Editing an antibody against a thioredoxin family protein

The target is a thioredoxin family protein from Bacillota: MKKILKFEAEWCGQCKALAPILKKVLENHTDITLTTIDIETEEEITLKYNIRNLPTLIFIKDNIEVGRTSGVLTADMLENKIKEFYA

The starting antibody Fv, numbered sequentially along each chain: VH: QVQLVQSGGEVKKPGASVKVSCKASGYKFSNFVYSWVRQAPGQGLEWMGWIQTRRGEYNYEQKFQGRVTMTTDTSTGTAYMELRSLTSDDTAVYYCARALYDYSPGKFFLFMEVWGQGTTVTVSS VL: DIQLTQSPDSLAVSLGERATINCKSSQSLLYSDNDLNFIAWYQQKPGQPPKLLIYWAFVRESGVPDRFSGSGSGTDFTLTISSLQAEDVAVYYCQQGYDGEVTFGGGTKVDIK

This is the structural model for those sequences.
């Protein structure tokens, strides 16, 4: 089971830029579930994952963190991370 | 729908003050930065400053230091800009804008995502 | 203090032709940690507030037509309208927001030839 946790905030400019990129890329990865987490309201899970920068993507496979990224990514970079982390 | 609605136009005499309101709707007010920008007739855009709602932090352009006060009222979802000691050079359209920003250690970067309709302030004797 | 210089001051372009607007910064707007440039572009039609077109030098705001694109890095940036339409007649502004300071370019008026 493949899951991405996206940590974001409504005021975050890089989060705004990442949203459509991530949506587009995940259209080709229907086996990956995306959960979006607002750091302003989800304090416990934000602390659990030690989120220091926005946006942060946490890549989870079978309930285990297998990788993470920070900041906006291009579609190609995101595809490469998906391949790398879920290999 | 995300909206910023500003108070109506005002005519002021030199030496007076003006306080422009900017009411937010369609989103949670308290997590954003509000920037104020003015535009004199036939001129370009001039940034005046910003205020961050959650931390109460602000930054005013040097030209306006000492004459401007920016505040917010979270209970009404309203940002305010007060400009004091008006002269005819302050005749302009005043815009509020909701800014998005990126915070990194030691850096703060912003741009204006959503703009109010503008408030015309005329300063004449 | 970062200065932005736009060129040209005004531009007349035939319908369907390419319009190119330049913005030059007195300092680099590149943030090396993520290779993003802290510059935005706005469109302002007569009697209207400015409207965000492009942020981070190249990212198009939602609802902005594909004919608008941004490019450049460091100190030199470009807004391109690939096929000018009648509704694109406006003044265009670049803006930097580096380190909490905001500066606008002087504006470029785009008209139909």
């Amino acid at each position: 089971m493949k899951k991405i946790l996206k940590f974001e905030a409504e005021w975050c400019g890089q989060c705004k830029a990442l949203a459509p990129i991530l949506k587009k890329v995940l259209e080709n990865h229907t086996d990956i579930t995306l959960t979006t987490i607002d750091i302003e309201t989800e304090e416990e899970i934000t602390l659990k994952y030690n989120i220091r920068n926005l946006p942060t993507l946490i890549f989870i496979k079978d309930n285990i963190e297998v990788g993470r990224t920070s900041g906006v990514l291009t579609a190609d970079m995101l595809e490469n991370k998906i391949k790398e982390f879920y290999a | 729908q995300v909206q910023l609605v500003q108070s109506g136009g005002e005519v002021k005499k030199p030496g007076a003050s003006v306080k422009v309101s900017c009411k937010a709707s369609g989103y949670k007010f308290s997590n954003f930065v509000y920037s104020w920008v003015r535009q004199a007739p036939g001129q370009g855009l001039e940034w005046m400053g910003w205020i961050q709602t959650r931390r109460g932090e602000y930054n005013y352009e040097q030209k306006f230091q000492g004459r401007v006060t920016m505040t917010t009222d979270t209970s009404t979802g309203t940002a305010y800009m007060e400009l004091r000691s008006l002269t005819s050079d302050d005749t302009a359209v005043y815009y509020c804008a909701r800014a998005l920003y990126d915070y990194s250690p030691g850096k703060f970067f912003l741009f204006m995502e959503v703009w109010g309709q503008g408030t015309t302030v005329t300063v004449s004797s | 203090d970062i200065q932005l210089t736009q060129s040209p001051d005004s531009l007349a372009v035939s319908l369907g032709e390419r319009a190119t607007i330049n913005c030059k910064s007195s300092q680099s707007l590149l943030y090396s940690d993520n290779d993003l440039n802290f510059i935005a572009w706005y469109q302002q039609k007569p009697g209207q507030p400015p409207k965000l077109l492009i942020y981070w030098a190249f990212v198009r705001e939602s609802g902005v037509p594909d004919r608008f694109s941004g490019s450049g890095s460091g100190t030199d940036f470009t807004l391109t309208i690939s096929s000018l339409q009648a509704e694109d007649v406006a003044v265009y502004y670049c803006q930097q927001g580096y380190d909490g300071e905001v500066t606008f370019g002087g504006g470029t008026k785009v008209d139909i030839k």

Nothing here has been measured; all structures and effects on binding are computed predictions.

1. What does heavy p.Phe32Pro/p.Asp102Glu/p.Pro105Leu do? Phe32 rests against target Glu10 and Trp11, Asp102 meets target Gly13 and hydrogen-bonds to the Gln14 backbone, and Pro105 grazes target Asn53. The design ranks far lower than the start, which remains the parent sequence. No reliable complex emerges, so disruption of the two contacting loops is only a plausible explanation.

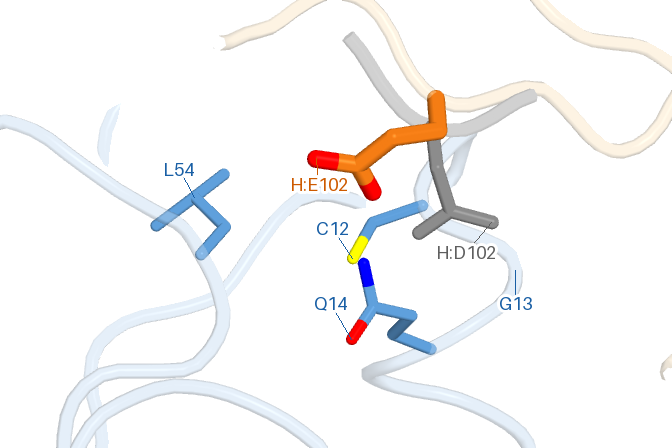
Heavy p.Asp102Glu, with the old side chain gray, the new one orange, and target Cys12, Gly13, Gln14 and Leu54 blue. The close-ups each come from a single predicted structure, whose polar contacts are dashed; the text counts only contacts that most of the models share.

2. How about heavy p.Lys28Arg/p.Phe111Leu with light p.Val59Ile? Lys28 brushes target Glu10, Phe111 lies against target Gly13, and Val59 against target Ala17. Together the edits are expected to enhance affinity, and they enter the parent sequence. Arg28 finds no lasting partner, but Leu111 meets target Lys16, Ile59 spans target Ala17 and Pro20, and light Tyr55 gains a hydrogen bond to the Lys16 backbone. A closer fit along this helix may explain the shared gain.

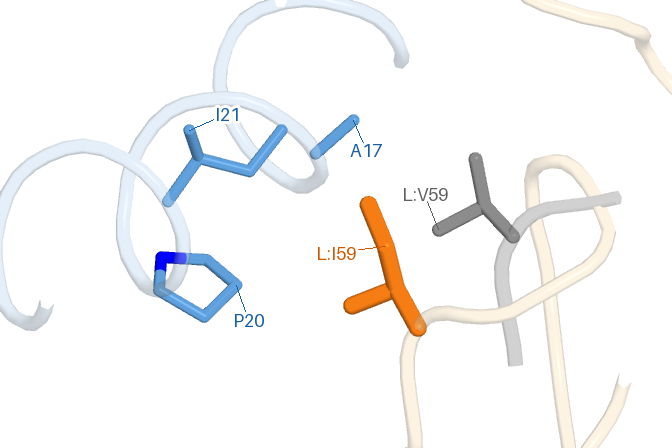
Light p.Val59Ile beside target Ala17, Pro20 and Ile21.

3. What follows from heavy p.Tyr103Leu, at a CDR-H3 position without steady target contact? The ranking hardly moves, and the parent sequence keeps tyrosine. Leucine does reach target Trp11, but that extra hydrophobic contact apparently brings little net benefit.

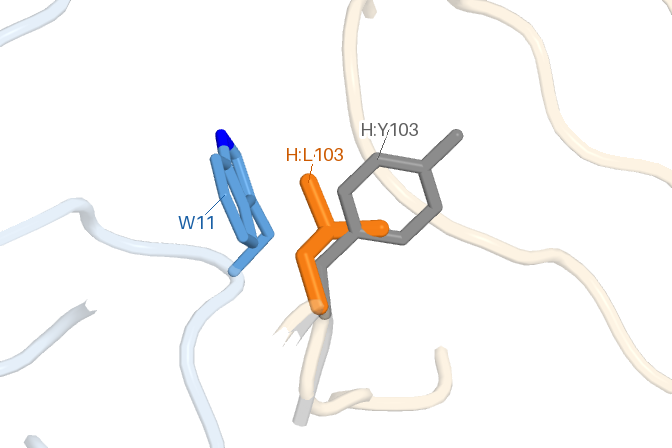
Heavy p.Tyr103Leu beside target Trp11.

4. How does heavy p.Ser104Thr fare with light p.Phe58Leu/p.Glu61Pro? Ser104 skims target Gln14, Phe58 has no stable contact, and Glu61 forms a salt bridge with target Lys16. This design ranks lower and is dropped. Thr104 only grazes target Asn53, and neither new light residue engages. Heavy Arg98 gains a bridge to target Glu10 but also sits near the like-charged Lys16. That lysine loses an acidic partner and its packing with heavy Leu111 and Glu113, a likely source of the cost.

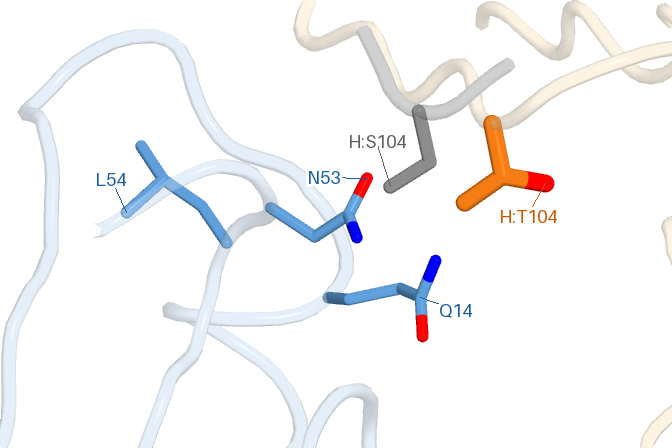
Heavy p.Ser104Thr with target Gln14, Asn53 and Leu54.

5. What if heavy p.Arg54Lys joins light p.Asn34Thr/p.Leu36Arg? Arg54 pairs with target Glu40, Asn34 touches target Val72, and Leu36 covers target Val72 and Thr74. The combination is expected to reduce affinity sharply and is discarded. Lys54 preserves the salt bridge, but Thr34 and Arg36 scarcely reach the target, and light Tyr55 loses its hydrogen bond. A charged arginine probably suits the nonpolar Val72 poorly, though it is not tested alone.

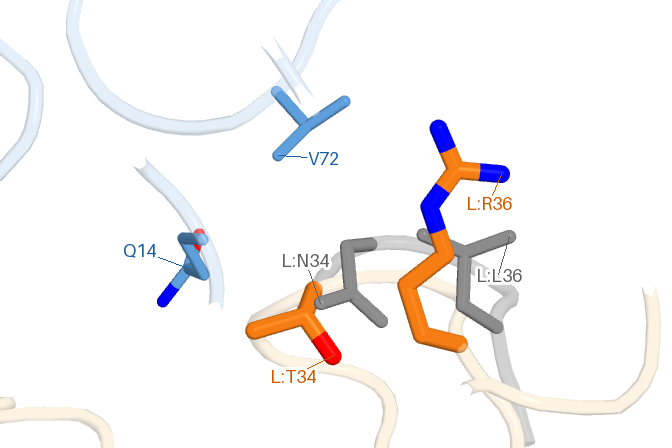
Light p.Asn34Thr/p.Leu36Arg near target Gln14 and Val72, with the old binder overlaid on the new pose.

6. What happens with light p.Tyr55Met? This framework tyrosine lies against target Lys16 and Ala17 and hydrogen-bonds to the Lys16 backbone. Predicted affinity is essentially unchanged, so the parent sequence stands. Methionine still covers both residues, although the hydrogen bond goes, as does heavy Leu111's contact with Lys16. The bond seems dispensable when packing remains.

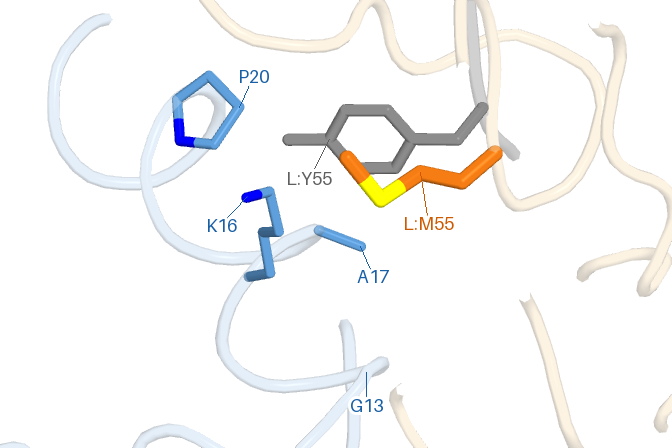
Light p.Tyr55Met with target Gly13, Lys16, Ala17 and Pro20.

7. And light p.Tyr55Pro, replacing the same tyrosine at target Lys16 and Ala17? It ranks lower, and tyrosine stays. Proline makes no sustained contact, while heavy Asn31 loses target Trp11 and heavy Leu111 loses Lys16. Unlike methionine, proline is probably too short to reach the helix, and it may also strain the framework.

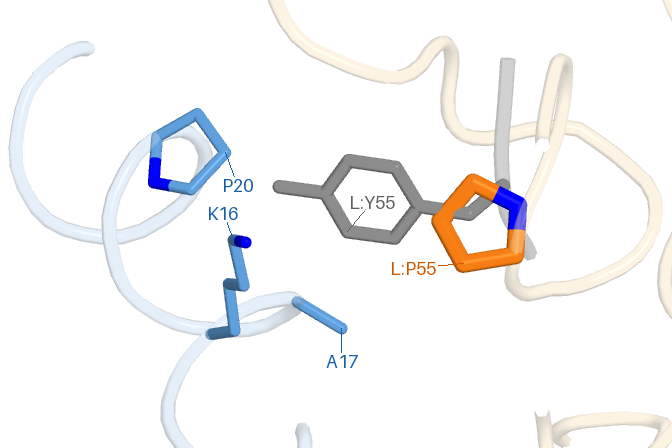
Light p.Tyr55Pro with target Lys16, Ala17 and Pro20.

8. Where does heavy p.Leu100Gln with light p.Asp35Thr land? Leu100 nestles among target Trp11, Gly13 and Lys16, while Asp35 has no steady partner. The pair is expected to reduce affinity and is set aside. Gln100 keeps those neighbors and hydrogen-bonds to the target Glu10 backbone, and Thr35 meets target Thr74. Target Glu40 swaps its salt bridge from heavy Arg54 to heavy Arg28. Burying a polar amide may cost more than the new contacts repay.

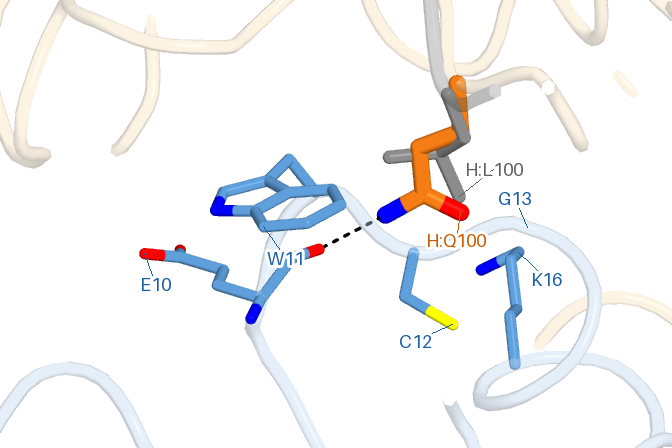
Heavy p.Leu100Gln among target Glu10, Trp11, Gly13 and Lys16.

9. What comes of heavy p.Asn31Arg/p.Tyr34His with light p.Tyr31Ile? Heavy Asn31 touches target Trp11, and neither tyrosine consistently contacts the target. The design ranks higher and becomes the parent sequence. Heavy Arg31 forms salt bridges with target Glu10 and Glu40, while the other new residues remain unengaged. Charge pairing is a plausible reason, but indirect effects of the other edits cannot be excluded.

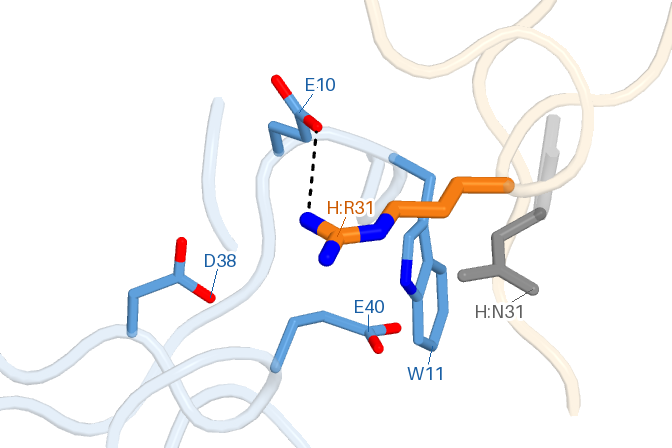
Heavy p.Asn31Arg with target Glu10, Trp11, Asp38 and Glu40.

10. How does heavy p.Phe109Val with light p.Asn34Ile compare? Phe109 lacks steady contact, whereas Asn34 now both touches target Val72 and hydrogen-bonds to its backbone. Predicted affinity falls, and neither edit is kept. Val109 stays unengaged, and Ile34 merely brushes target Gln14 and Val72. Isoleucine's side chain cannot hydrogen-bond, which likely contributes.

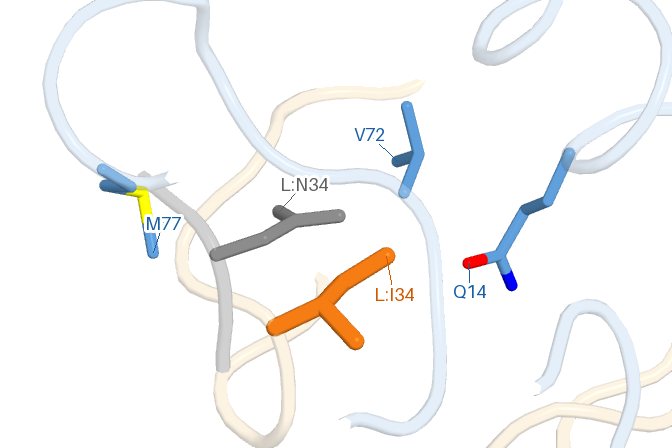
Light p.Asn34Ile near target Gln14, Val72 and Met77.

11. What does heavy p.Phe32Leu do where the ring rests on target Glu10 and Trp11? It ranks lower, so phenylalanine stays. Leucine touches both residues, and elsewhere heavy Arg98 gains a bridge to Glu10 while light Asn34 loses its bond to target Val72. A flat aromatic ring may fit against tryptophan better than a branched chain does.

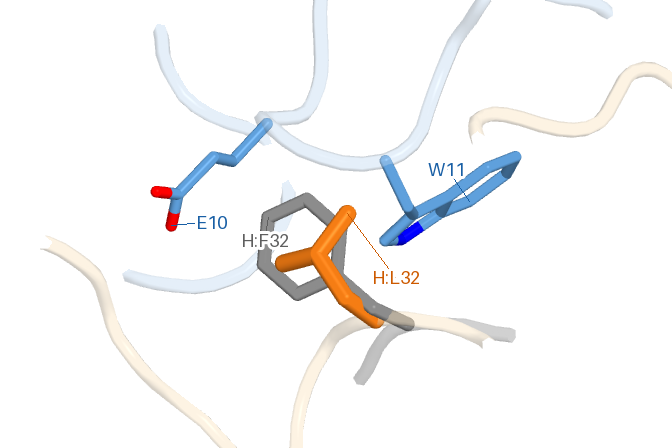
Heavy p.Phe32Leu beside target Glu10 and Trp11.

12. What about light p.Phe58Tyr, whose original ring just reaches target Ile21? The design ranks about level with the parent sequence and is not adopted. Tyrosine makes the same glancing contact, suggesting that its hydroxyl finds nothing useful to do.

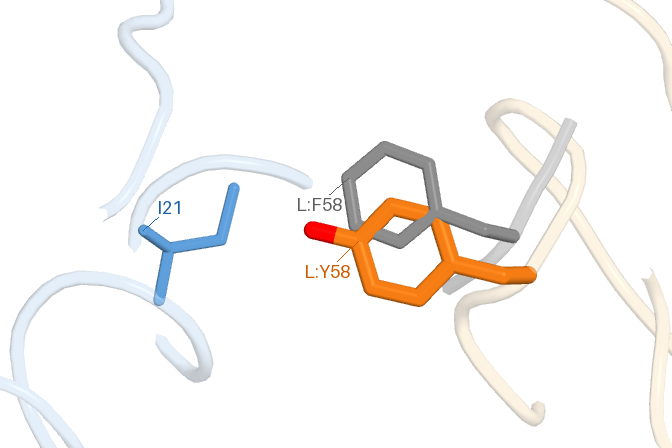
Light p.Phe58Tyr beside target Ile21.

13. How does heavy p.Arg31Tyr play out, given the arginine's salt bridges to target Glu10 and Glu40? The edit is expected to enhance affinity and joins the parent sequence. Tyrosine gives up both bridges and lies against target Trp11 and Glu40. Aromatic packing may be worth more here than charge pairs, which must compete with water.

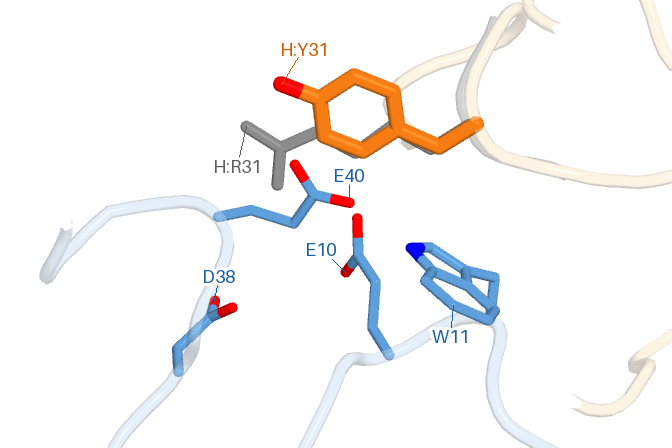
Heavy p.Arg31Tyr with target Glu10, Trp11, Asp38 and Glu40.

14. What is the effect of heavy p.Ser104Gly/p.Glu113Lys? Ser104 now hydrogen-bonds to target Asn53, and Glu113 forms a salt bridge with target Lys16. The design ranks far lower and is abandoned. Its pose is too uncertain to read contacts from. Repulsion between two lysines is a reasonable suspect, though glycine also removes a hydroxyl and may loosen CDR-H3.

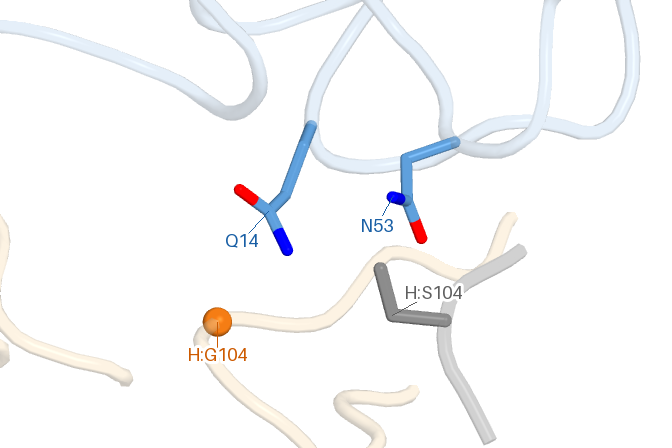
Heavy p.Ser104Gly near target Gln14 and Asn53, with the variant overlaid on the earlier pose.

15. What does heavy p.Tyr31Arg/p.Met112Ile bring? Tyr31 contacts target Trp11 and Glu40, while Met112 has no steady target partner. Ranking higher, this becomes the parent sequence. Arg31 bridges target Glu10 and Glu40 and touches Trp11. Heavy Phe109 now meets target Gln14 and light Phe58 meets target Ile21, though light Asn34 loses its packing against target Val72. Only Ile112 distinguishes this sequence from design 9, which points to it as the source of the gain. Having no stable target contact itself, it may act by shaping CDR-H3.

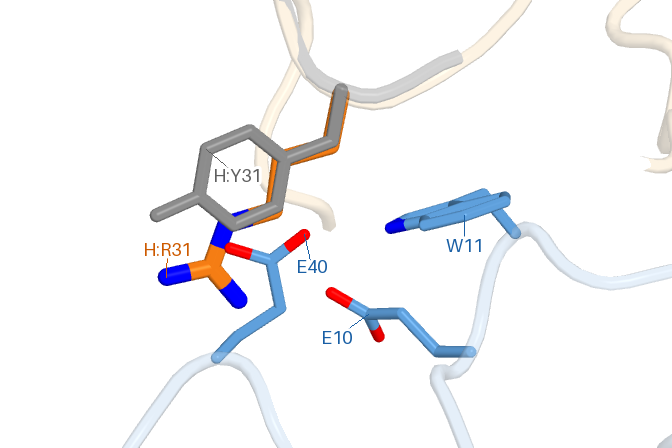
Heavy p.Tyr31Arg with target Glu10, Trp11 and Glu40.

16. How does heavy p.Arg31Gln/p.Leu100Val fare? Arg31 pairs with target Glu10 and Glu40, and Leu100 touches target Trp11, Gly13 and Lys16. The edits are expected to reduce affinity and are not retained. Gln31 keeps its packing but forms no salt bridges, and the shorter Val100 misses Lys16. Heavy Tyr103 and Phe109 also lose contacts, so the cost may be spread over several sites.

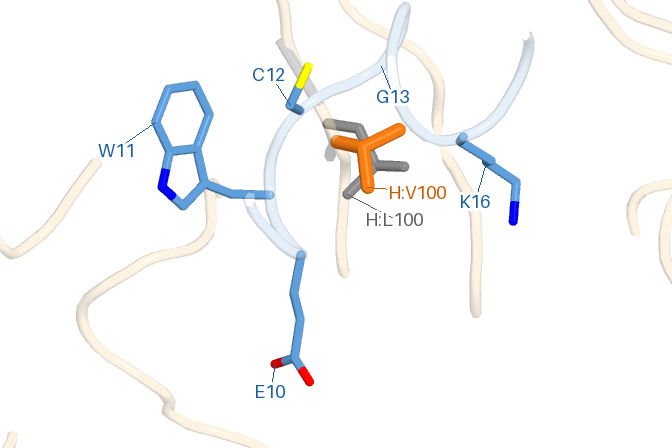
Heavy p.Leu100Val among target Glu10, Trp11, Gly13 and Lys16.

Design 15 is the best overall and ranks far higher than the start. It carries heavy p.Lys28Arg/p.Asn31Arg/p.Tyr34His/p.Phe111Leu/p.Met112Ile and light p.Tyr31Ile/p.Val59Ile, and its interface is confidently predicted.

Its sequence is: VH: QVQLVQSGGEVKKPGASVKVSCKASGYRFSRFVHSWVRQAPGQGLEWMGWIQTRRGEYNYEQKFQGRVTMTTDTSTGTAYMELRSLTSDDTAVYYCARALYDYSPGKFFLLIEVWGQGTTVTVSS VL: DIQLTQSPDSLAVSLGERATINCKSSQSLLISDNDLNFIAWYQQKPGQPPKLLIYWAFIRESGVPDRFSGSGSGTDFTLTISSLQAEDVAVYYCQQGYDGEVTFGGGTKVDIK

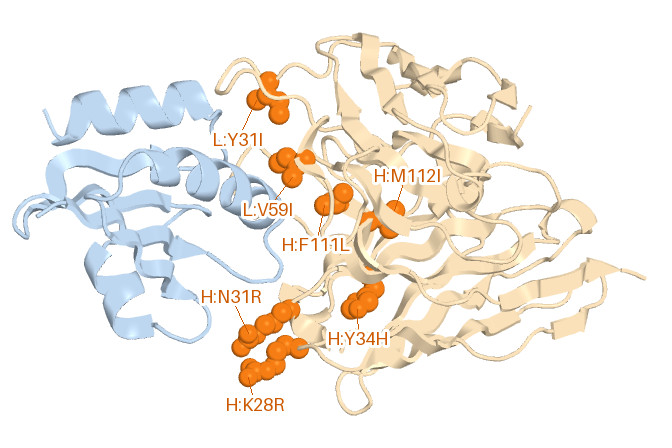
The final complex, with the target pale blue, the binder pale orange, and side chains that differ from the start as orange spheres.

Around target Glu10, Trp11 and Glu40, the predictions favor an aromatic heavy Phe32, a positive residue at heavy 54, and tyrosine or arginine at heavy 31. Tyrosine wins the direct comparison but is untested alongside the favored heavy Ile112. In CDR-H3, heavy Leu100 supplies nonpolar packing, while heavy Tyr101 and Asp102 hydrogen-bond to the target backbone at Trp11, Gly13 and Gln14.

At target Lys16, the predictions favor acidic partners at heavy 113 and light 61, with heavy Leu111, a sizable light 55 side chain and light Ile59 covering the helix. Near target Val72, they favor a hydrogen-bonding light Asn34 and a nonpolar light Leu36. They argue against proline at light 55 and leucine at heavy 32. Less certainly, because those edits come in groups, they also disfavor positive charge near target Lys16 or Val72, and a polar or shorter residue at heavy 100.